The binder covered a long, mostly helical surface of an IDEAL domain-containing protein. At one end, helices, short strands and loops brought hydrophobic and aromatic side chains together among charged ones. From there the surface followed a helix rich in leucines, tyrosines and acidic residues to a turn and the helix beyond it.

Target sequence: MKMGLGKVNVLKHRFVLLKTSVIEVECPCTNCEGLKKIEVKKGTILTITPDRKFVDSLGWYVLVDFDDKCQVYINIHDFEKYYFENIFCSFIDLDLKLNYIEYKLDESLDERNEEAFHILTNELSDLNELREKIIRDMSIYNDV

The starting design was a three-helix minibinder of 64 residues: SEELEKELIELLSELYERGFSDEALDEIAERFKEYYPGVRKAYRYRNKNKKSPEELYKEFFGKQ

Folding the sequences together gives this model.
């Protein structure tokens, strides 16, 4: 059976992990059967699919693609918690944050604030590396 | 710009359909609002001959 995977994946809800974390999942694939905790590396791309299911007493789970390798169910409440905690962010958030940091960097120069300049430069470097990894990975994904 | 706003609306709409909470949708929108003004402003580094952070450091803080 064939889905319109390109349509679903192209238009969807992509997030990137900002730091290596352990998350609780339910995975239907051979790699992640049942409820378990898995370690997910910084830079992993998460794509929220249209599929969801209700798990009795635990609530709604959404099916998420990890780097186009494995699909896992993640509790929506947990997903929201991870987002609030900045464990991951959306691609929109990342692009906006990078532009915001560049703006603040200009401000630090205008104010001659050396400490702020160093902090912002380090943050910019870290997020740029992440953005470059996403761009490389997305060139592979977007060919579908 | 307008493309980013369309992407935001699409993201929020799809998350809403999947049952994400109003609080989560609000947070996504608030982060957009917080950072969006920076998109409109020229970054000196980005709008000029691409001086590196190290070059900018020397120009503004060097030899002080």
């Amino acid at each position: 059976m064939k889905m319109g995977l390109g349509k679903v994946n192209v238009l969807k809800h992509r997030f990137v992990l900002l730091k290596t974390s352990v998350i609780e999942v339910e995975c239907p694939c051979t790699n992640c059967e049942g409820l378990k905790k898995i370690e997910v590396k910084k830079g992993t791309i998460l794509t929220i699919t249209p599929d969801r299911k209700f798990v009795d007493s635990l609530g709604w789970y959404v099916l998420v693609d990890f780097d186009d390798k494995c699909q896992v169910y993640i509790n929506i409440h947990d997903f929201e918690k991870y987002y609030f905690e900045n464990i991951f962010c959306s691609f929109i958030d990342l692009d906006l944050k990078l532009n915001y940091i560049e703006y603040k960097l200009d401000e630090s120069l205008d104010e001659r604030n050396e400490e702020a300049f160093h902090i912002l430069t380090n943050e910019l470097s870290d997020l740029n590396e992440l953005r470059e990894k996403i761009i490389r990975d997305m060139s592979i994904y977007n060919d579908v | 710009s307008e493309e980013l706003e369309k992407e935001l609306i699409e993201l929020l709409s799809e998350l809403y359909e999947r049952g994400f909470s109003d609080e989560a949708l609000d947070e996504i929108a608030e982060r957009f609002k917080e950072y969006y003004p920076g998109v409109r402003k020229a970054y000196r580094y980005r709008n000029k001959n691409k001086k590196s952070p190290e070059e900018l450091y020397k120009e503004f803080f060097g030899k002080q």

All structures and effects on binding described here were predicted by a model, and none was measured in a laboratory. Each variant was made by mutating the binder in the best design so far and was compared with that design.

## Variant 1: Arg31 to Pro

Mutating Arg31 to Pro sent computed binding down. From helix 2, the arginine had rested against target Tyr83 and formed hydrogen bonds to that residue's backbone and to target Asn86. Proline can donate neither bond and tends to disrupt helices, which may explain why the variant could not be placed reliably on the target. Arg31 was kept.

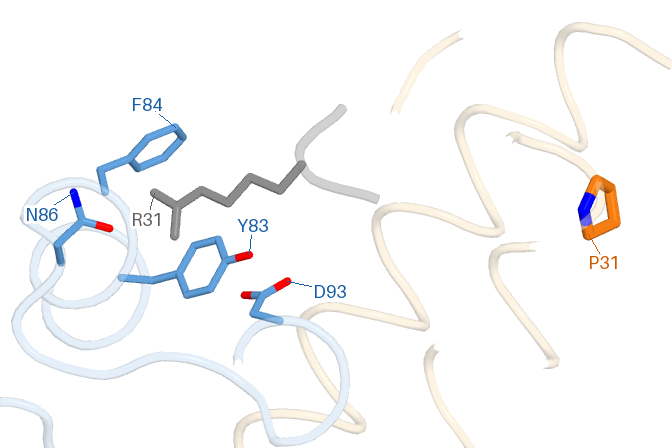
Arg31 to Pro, overlaid on the earlier pose, with the old side chain gray, the new one orange, and target Tyr83, Phe84, Asn86 and Asp93 blue. Dashes in these pictures mark polar contacts in a single prediction; the text goes by what most predictions agree on, which may be fewer bonds.

## Variant 2: Ile28 to Thr and Lys41 to Glu

With Ile28 to Thr and Lys41 to Glu, both in helix 2, computed binding went down. The isoleucine had touched target Tyr83, while the lysine had lain against target Tyr103 and hydrogen-bonded to it. No dependable pose emerged. Either the loss of hydrophobic surface or a new negative charge near an acidic stretch of the target could have been responsible, and the starting design stood.

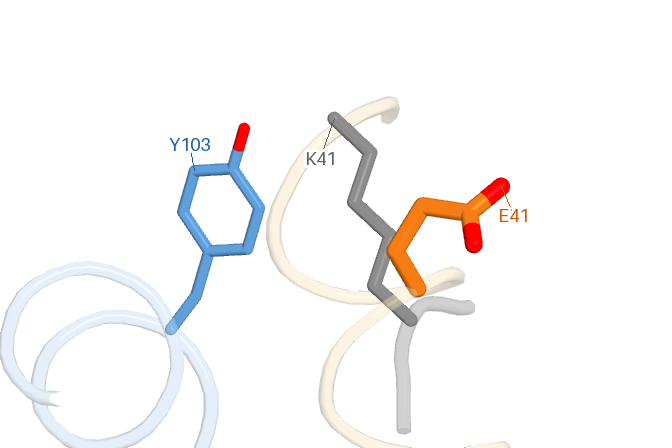
Lys41 to Glu beside target Tyr103.

## Variant 3: Glu7 to Ala and Asn49 to Tyr

Glu7 to Ala and Asn49 to Tyr together brought computed binding up. In helix 1, the alanine kept the glutamate's contact with target Ile92 and added target Leu11. In helix 2, the asparagine had lacked a consistent partner, whereas the tyrosine hydrogen-bonded to target Asp106 and leaned on target Leu109. Among other shifts, binder Glu10 gained a salt bridge to target Lys12.

Removing a charge from a hydrophobic patch and bridging a gap with a longer side chain were both plausible benefits, but their shares could not be separated. Both mutations were carried forward.

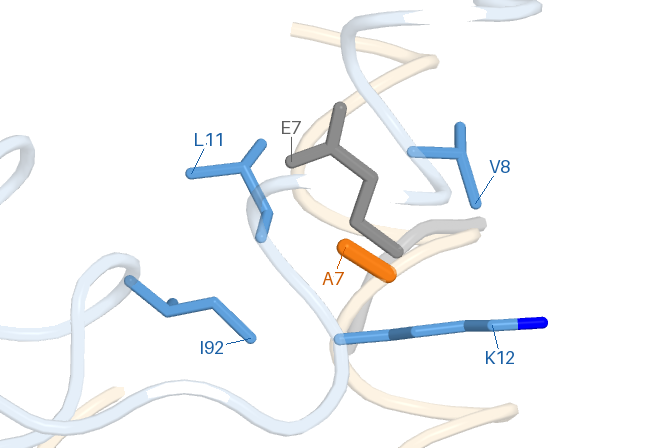
Glu7 to Ala among target Val8, Leu11, Lys12 and Ile92.

## Variant 4: Ala7 to Phe and Ala24 to Asn

After Ala7 to Phe and Ala24 to Asn, computed binding went down sharply. Binder Ala7 had sat against target Leu11 and Ile92, and binder Ala24, early in helix 2, against target Glu80. A ring may have been too bulky at position 7, but the pose was too uncertain to show this or to clear the asparagine of blame. Neither mutation was kept.

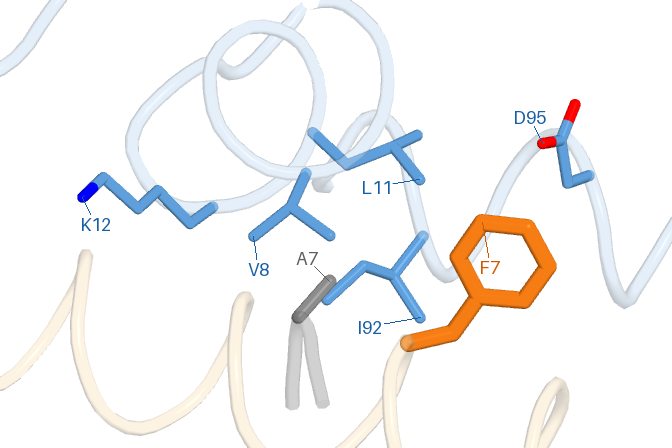
Ala7 to Phe, overlaid on the earlier pose, near target Val8, Leu11, Ile92 and Asp95.

## Variant 5: Phe20 to Leu and Tyr35 to Thr

Pairing Phe20 to Leu with Tyr35 to Thr drove computed binding far down. The phenylalanine, in the loop after helix 1, had nestled against target Ile76, Phe79 and Glu80. The tyrosine, in helix 2, had covered target Leu96, Lys97 and Tyr100. Smaller side chains probably could not replace one or both of these broad aromatic surfaces, though there was no trustworthy pose to inspect. Both rings stayed.

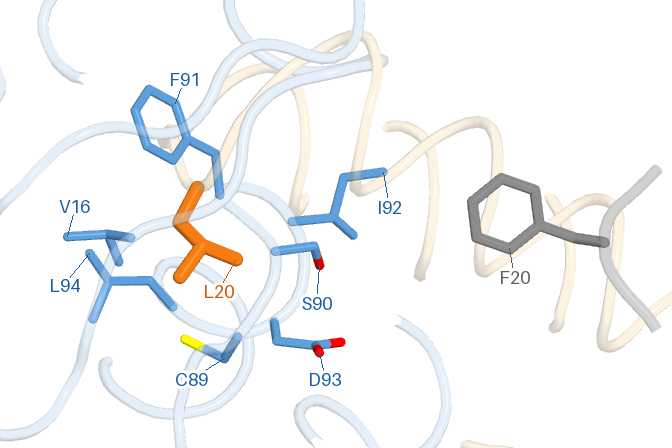
Phe20 to Leu, overlaid on the earlier pose, with target Val16, Ser90, Phe91 and Ile92.

## Variant 6: Tyr35 to Arg and Tyr45 to Leu

Tyr35 to Arg with Tyr45 to Leu took computed binding steeply down. Both tyrosines had faced the target's long helix, the first at Leu96, Lys97 and Tyr100 and the second at Glu102, Leu105 and Asp106. The new contacts could not be modelled with confidence. Losing flat rings may have loosened the packing between the helices, and arginine may also have been repelled by target Lys97. The pair was discarded.

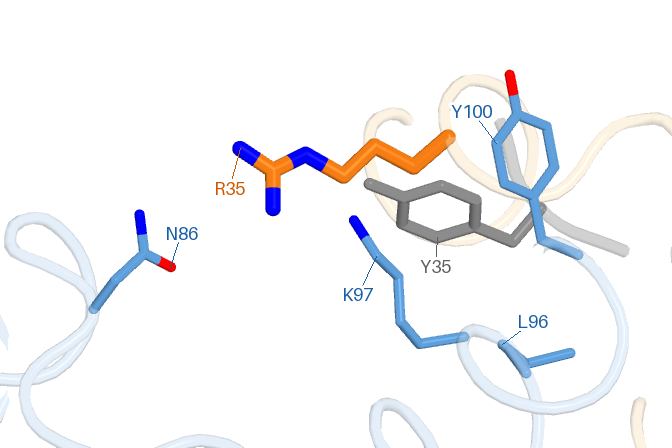
Tyr35 to Arg, overlaid on the earlier pose, near target Asn86, Leu96, Lys97 and Tyr100.

## Variant 7: Arg18 to Glu

On its own, Arg18 to Glu pushed computed binding far down. At the end of helix 1, the arginine had touched target Ile48, hydrogen-bonded to the backbone of target Thr49, and bonded through its own backbone to target Arg52. A glutamate side chain cannot donate a hydrogen bond to a backbone carbonyl, so this design may have lost an anchor it depended on. The variant had no reliable pose and was dropped.

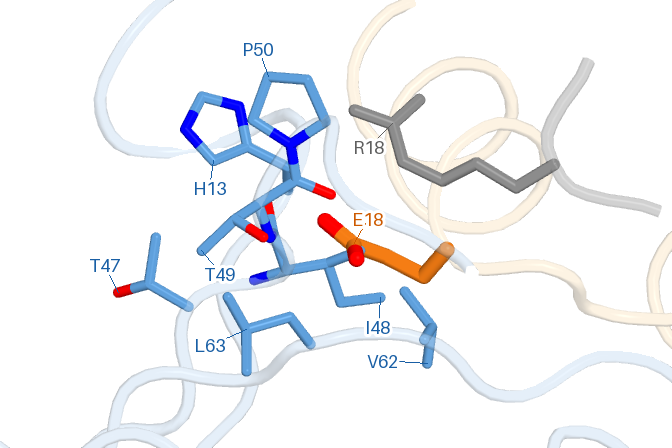
Arg18 to Glu, overlaid on the earlier pose, near target His13, Ile48, Thr49 and Pro50.

## Variant 8: Gly19 to Gln

Changing Gly19 to Gln brought computed binding down by a large margin. This loop glycine had only grazed target Arg52 and Ile76, so its contacts did not explain the loss, and the variant's placement was uncertain. The turn may have needed glycine's backbone freedom, or lacked room for a side chain. Gly19 remained.

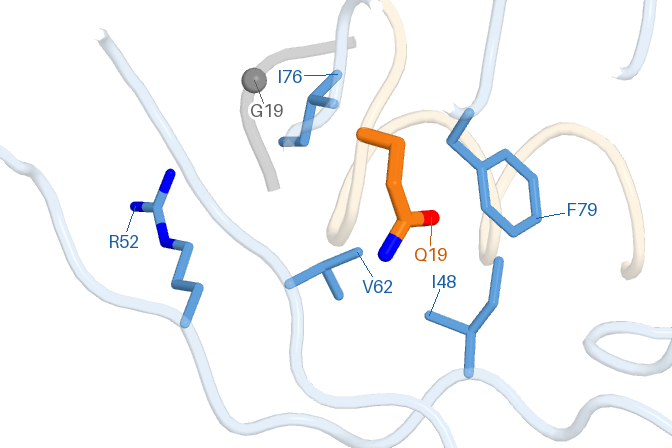
Gly19 to Gln, overlaid on the earlier pose, near target Ile48, Arg52, Ile76 and Phe79.

## Variant 9: Leu4 to Lys and Ala42 to Ile

With Leu4 to Lys and Ala42 to Ile, computed binding went a long way down. The leucine, early in helix 1, had brushed target Leu11, Ile92, Asp95 and Leu96, and the alanine in helix 2 had met target Asn99. Lysine may have suited that largely hydrophobic patch poorly, or isoleucine may have crowded the target helix. Without a credible pose the cause stayed open, and both mutations were set aside.

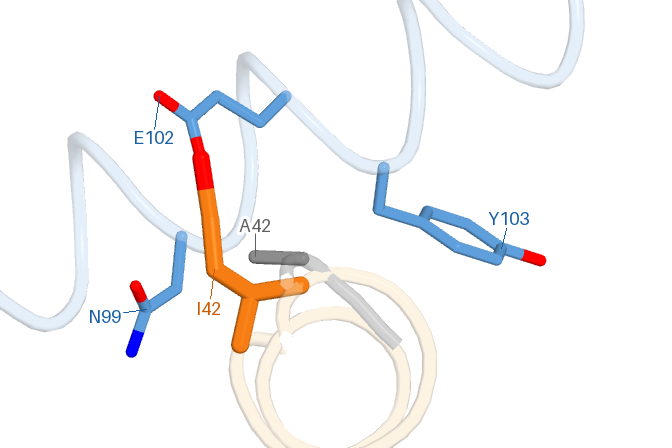
Ala42 to Ile opposite target Asn99, Glu102 and Tyr103.

## Variant 10: Ala24 to Phe

The single mutation Ala24 to Phe moved computed binding up. Alanine had reached only target Glu80, while phenylalanine also met target Phe79 and Tyr83. The ring probably filled spare room and extended the aromatic cluster around binder Phe20. Elsewhere, binder Glu14 gained a hydrogen bond to target His13, binder Arg18 shifted from target Ile48 to Pro50, and binder Arg31 lost a salt bridge to target Asp93. This became the best design so far.

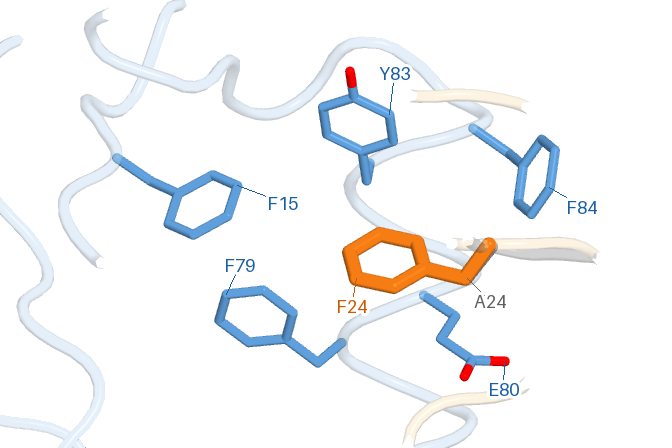
Ala24 to Phe among target Phe15, Phe79, Glu80, Tyr83 and Phe84.

## Variant 11: Arg18 to Glu

Made in the design carrying Phe24, Arg18 to Glu left computed binding about level. The glutamate still touched target Pro50, but the hydrogen bonds to target Thr49 and Arg52 disappeared, as did the salt bridge from binder Glu14 to target Lys12. The same mutation had been very costly in variant 7, and the two backgrounds differed only at position 24. The added aromatic packing may therefore have made the arginine dispensable. With nothing gained, Arg18 was retained.

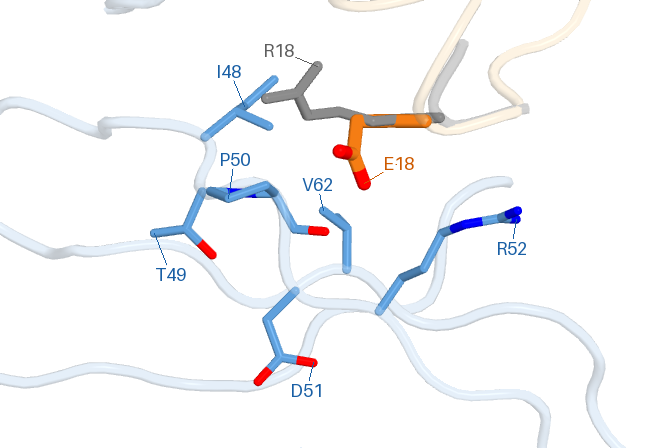
Arg18 to Glu beside target Ile48, Thr49, Pro50 and Arg52.

## Variant 12: Arg18 to Glu and Tyr35 to Asn

When Arg18 to Glu was joined by Tyr35 to Asn, computed binding went down. The glutamate kept contact with target Pro50 and Arg52 but lost the bond to target Thr49. The asparagine reached target Leu96 alone, where tyrosine had also covered target Tyr100. Since Arg18 to Glu alone had made little difference, the cost most likely came from trading a broad ring for a short polar side chain. The variant was not adopted.

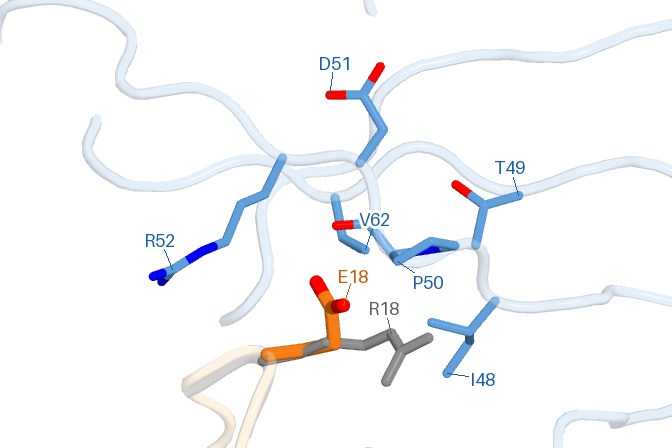
Arg18 to Glu near target Thr49, Pro50, Asp51 and Arg52.

## Variant 13: Lys6 to Ile and Arg18 to Glu

Lys6 to Ile plus Arg18 to Glu held computed binding roughly steady. In helix 1, isoleucine lay against target Val8 as lysine had, suggesting that the lysine's hydrocarbon stem already served that contact. The glutamate again gave up the bond to target Thr49 while keeping target Pro50 and Arg52 as partners. The best design so far was unchanged.

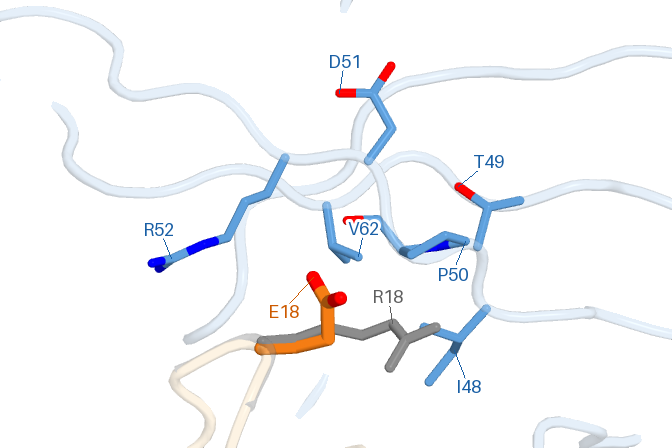
Arg18 to Glu with target Ile48, Thr49, Pro50, Arg52 and Val62.

## Variant 14: Glu3 to Asp and Tyr57 to Phe

Following Glu3 to Asp and Tyr57 to Phe, computed binding stayed about the same. Either acid at position 3 only skimmed the target around Lys7 and Val8. In helix 3, phenylalanine lost the tyrosine's hydrogen bond to target Glu114 but still packed against that residue and target Phe117, and added target His118. The ring seemed to matter more than its hydroxyl. Neither mutation was taken forward.

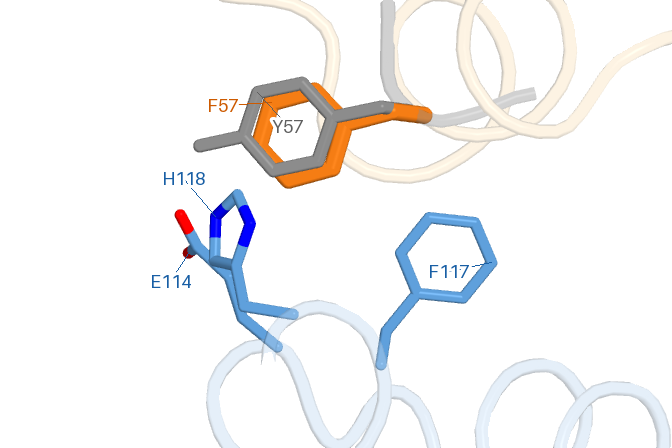
Tyr57 to Phe against target Glu114, Phe117 and His118.

## Variant 15: Glu14 to Lys and Arg31 to Val

Glu14 to Lys combined with Arg31 to Val sent computed binding far down. The lysine in helix 1 still touched target His13 but lost the hydrogen bond to it and the salt bridge to target Lys12, now a like charge. Valine made neither of the arginine's hydrogen bonds, to target Tyr83 and Asn86, and scarcely reached the surface. Either loss of polar pairing could have been costly, and the variant was rejected.

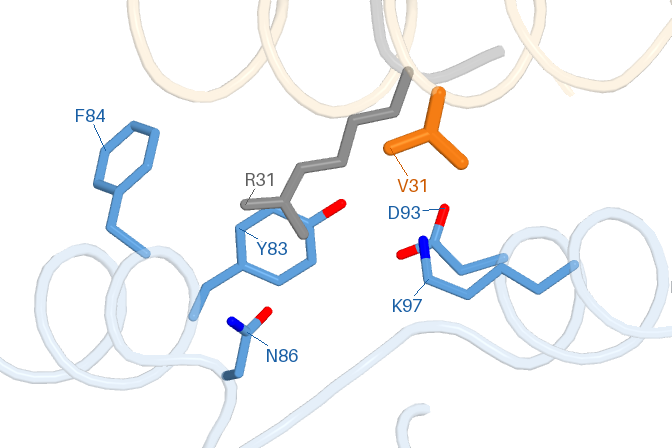
Arg31 to Val near target Tyr83, Phe84, Asn86 and Asp93.

## Variant 16: Leu4 to Phe and Leu15 to Gln

With Leu4 to Phe and Leu15 to Gln, both in helix 1, computed binding went down heavily. Phenylalanine added target Leu96 to the existing contact with target Asp95, and position 15 remained at the fringe of target Ile48, so the local contacts offered little explanation. However, binder Ala7 lost target Val8 and Leu11. The helix may have shifted, either to fit the ring or because glutamine disturbed the binder's own hydrophobic packing. Both leucines stayed.

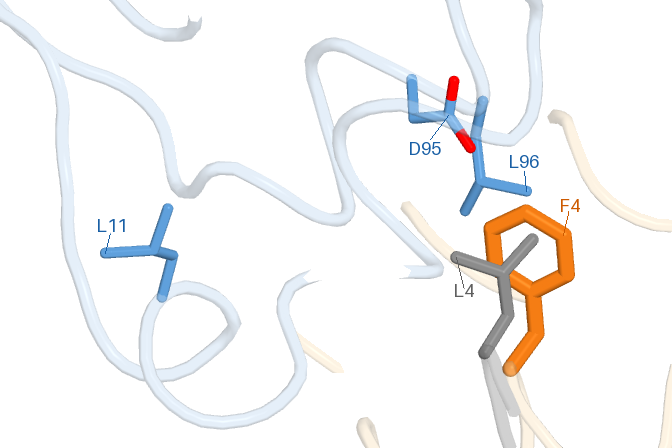
Leu4 to Phe beside target Leu11, Asp95 and Leu96.

## Variant 17: Phe24 to Val and Ala42 to Tyr

Phe24 to Val and Ala42 to Tyr pulled computed binding sharply down. Valine kept target Glu80 and Tyr83 and picked up target Phe84, but no longer reached target Phe79. Tyrosine touched target Glu102 as well as Asn99, while binder Arg46 lost its hydrogen bond to that asparagine. A thinner aromatic cluster, crowding at position 42, or both could account for the result. The pair was dropped.

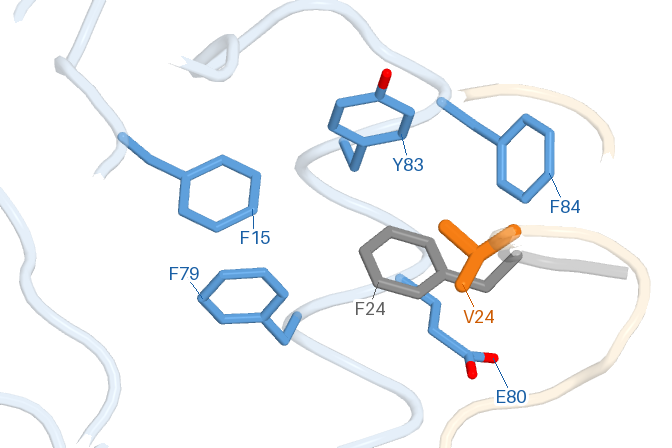
Phe24 to Val among target Phe79, Glu80, Tyr83 and Phe84.

## Variant 18: Leu4 to Tyr and Tyr45 to Phe

With Leu4 to Tyr and Tyr45 to Phe, computed binding went up. Where leucine had rested only on target Asp95, tyrosine also covered target Leu11 and Leu96 and hydrogen-bonded to the aspartate. At position 45, phenylalanine kept target Glu102 and Asp106 but lost target Leu105, and binder Arg44 lost its salt bridge to target Asp106.

The contacts pointed toward position 4, where a ring with a polar tip could suit a mixed hydrophobic and acidic patch, but neither mutation was tested alone. Both were kept.

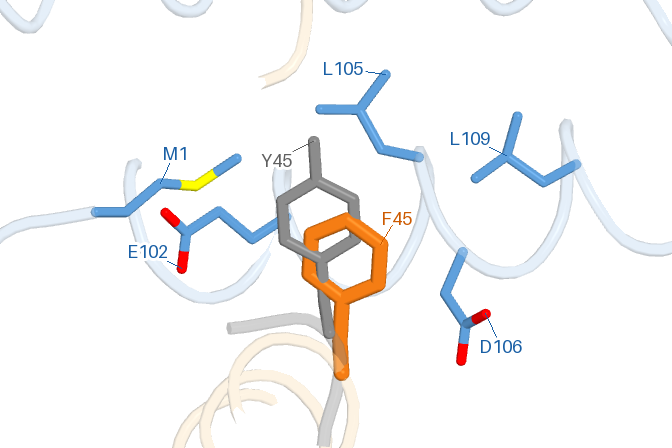
Tyr45 to Phe opposite target Glu102, Leu105, Asp106 and Leu109.

## The resulting design

Variant 18 was the best design overall, with computed binding far above that of the start. It carried Leu4 to Tyr, Glu7 to Ala, Ala24 to Phe, Tyr45 to Phe and Asn49 to Tyr, and its interface was predicted with confidence.

Final sequence: SEEYEKALIELLSELYERGFSDEFLDEIAERFKEYYPGVRKAYRFRNKYKKSPEELYKEFFGKQ

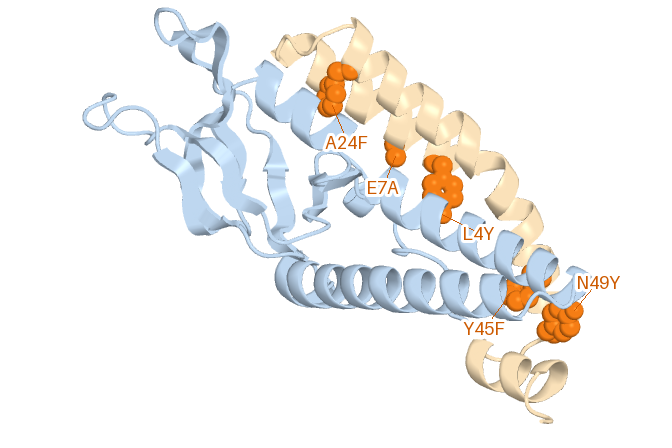
The whole final complex, with the target pale blue, the binder pale orange, and the side chains that differ from the start as orange spheres.

## What this target wants from a binder

The predictions favored aromatic side chains spread along the interface. The clearest case was binder Phe24, which joined Phe20 over the target patch of Ile76, Phe79, Glu80 and Tyr83. Binder Tyr35 against target Leu96 and Tyr100 was also well supported, since every variant replacing it fared worse. Evidence from paired mutations favored tyrosine at binder position 4, a small nonpolar residue at 7, a ring at 45 and tyrosine at 49. Either tyrosine or phenylalanine appeared to serve at 57. Its neighbors Leu56, Phe60 and Phe61 covered the target around Leu109 and Phe117 but were never varied.

Among polar contacts, the predictions favored arginine at binder position 31, bonding to target Tyr83 and Asn86, and less certainly glutamate at 14, near target Lys12 and His13. Binder Arg18 mattered greatly before Phe24 was present and little afterward, so tolerance in one design may not transfer to another.

The predictions argued directly against proline at binder position 31 and glutamine in place of Gly19. Bulky residues at 7 or 42, lysine at 4, polar residues at 15 or 28, and glutamate at 41 also accompanied lower computed binding, though always beside a second mutation that may have contributed.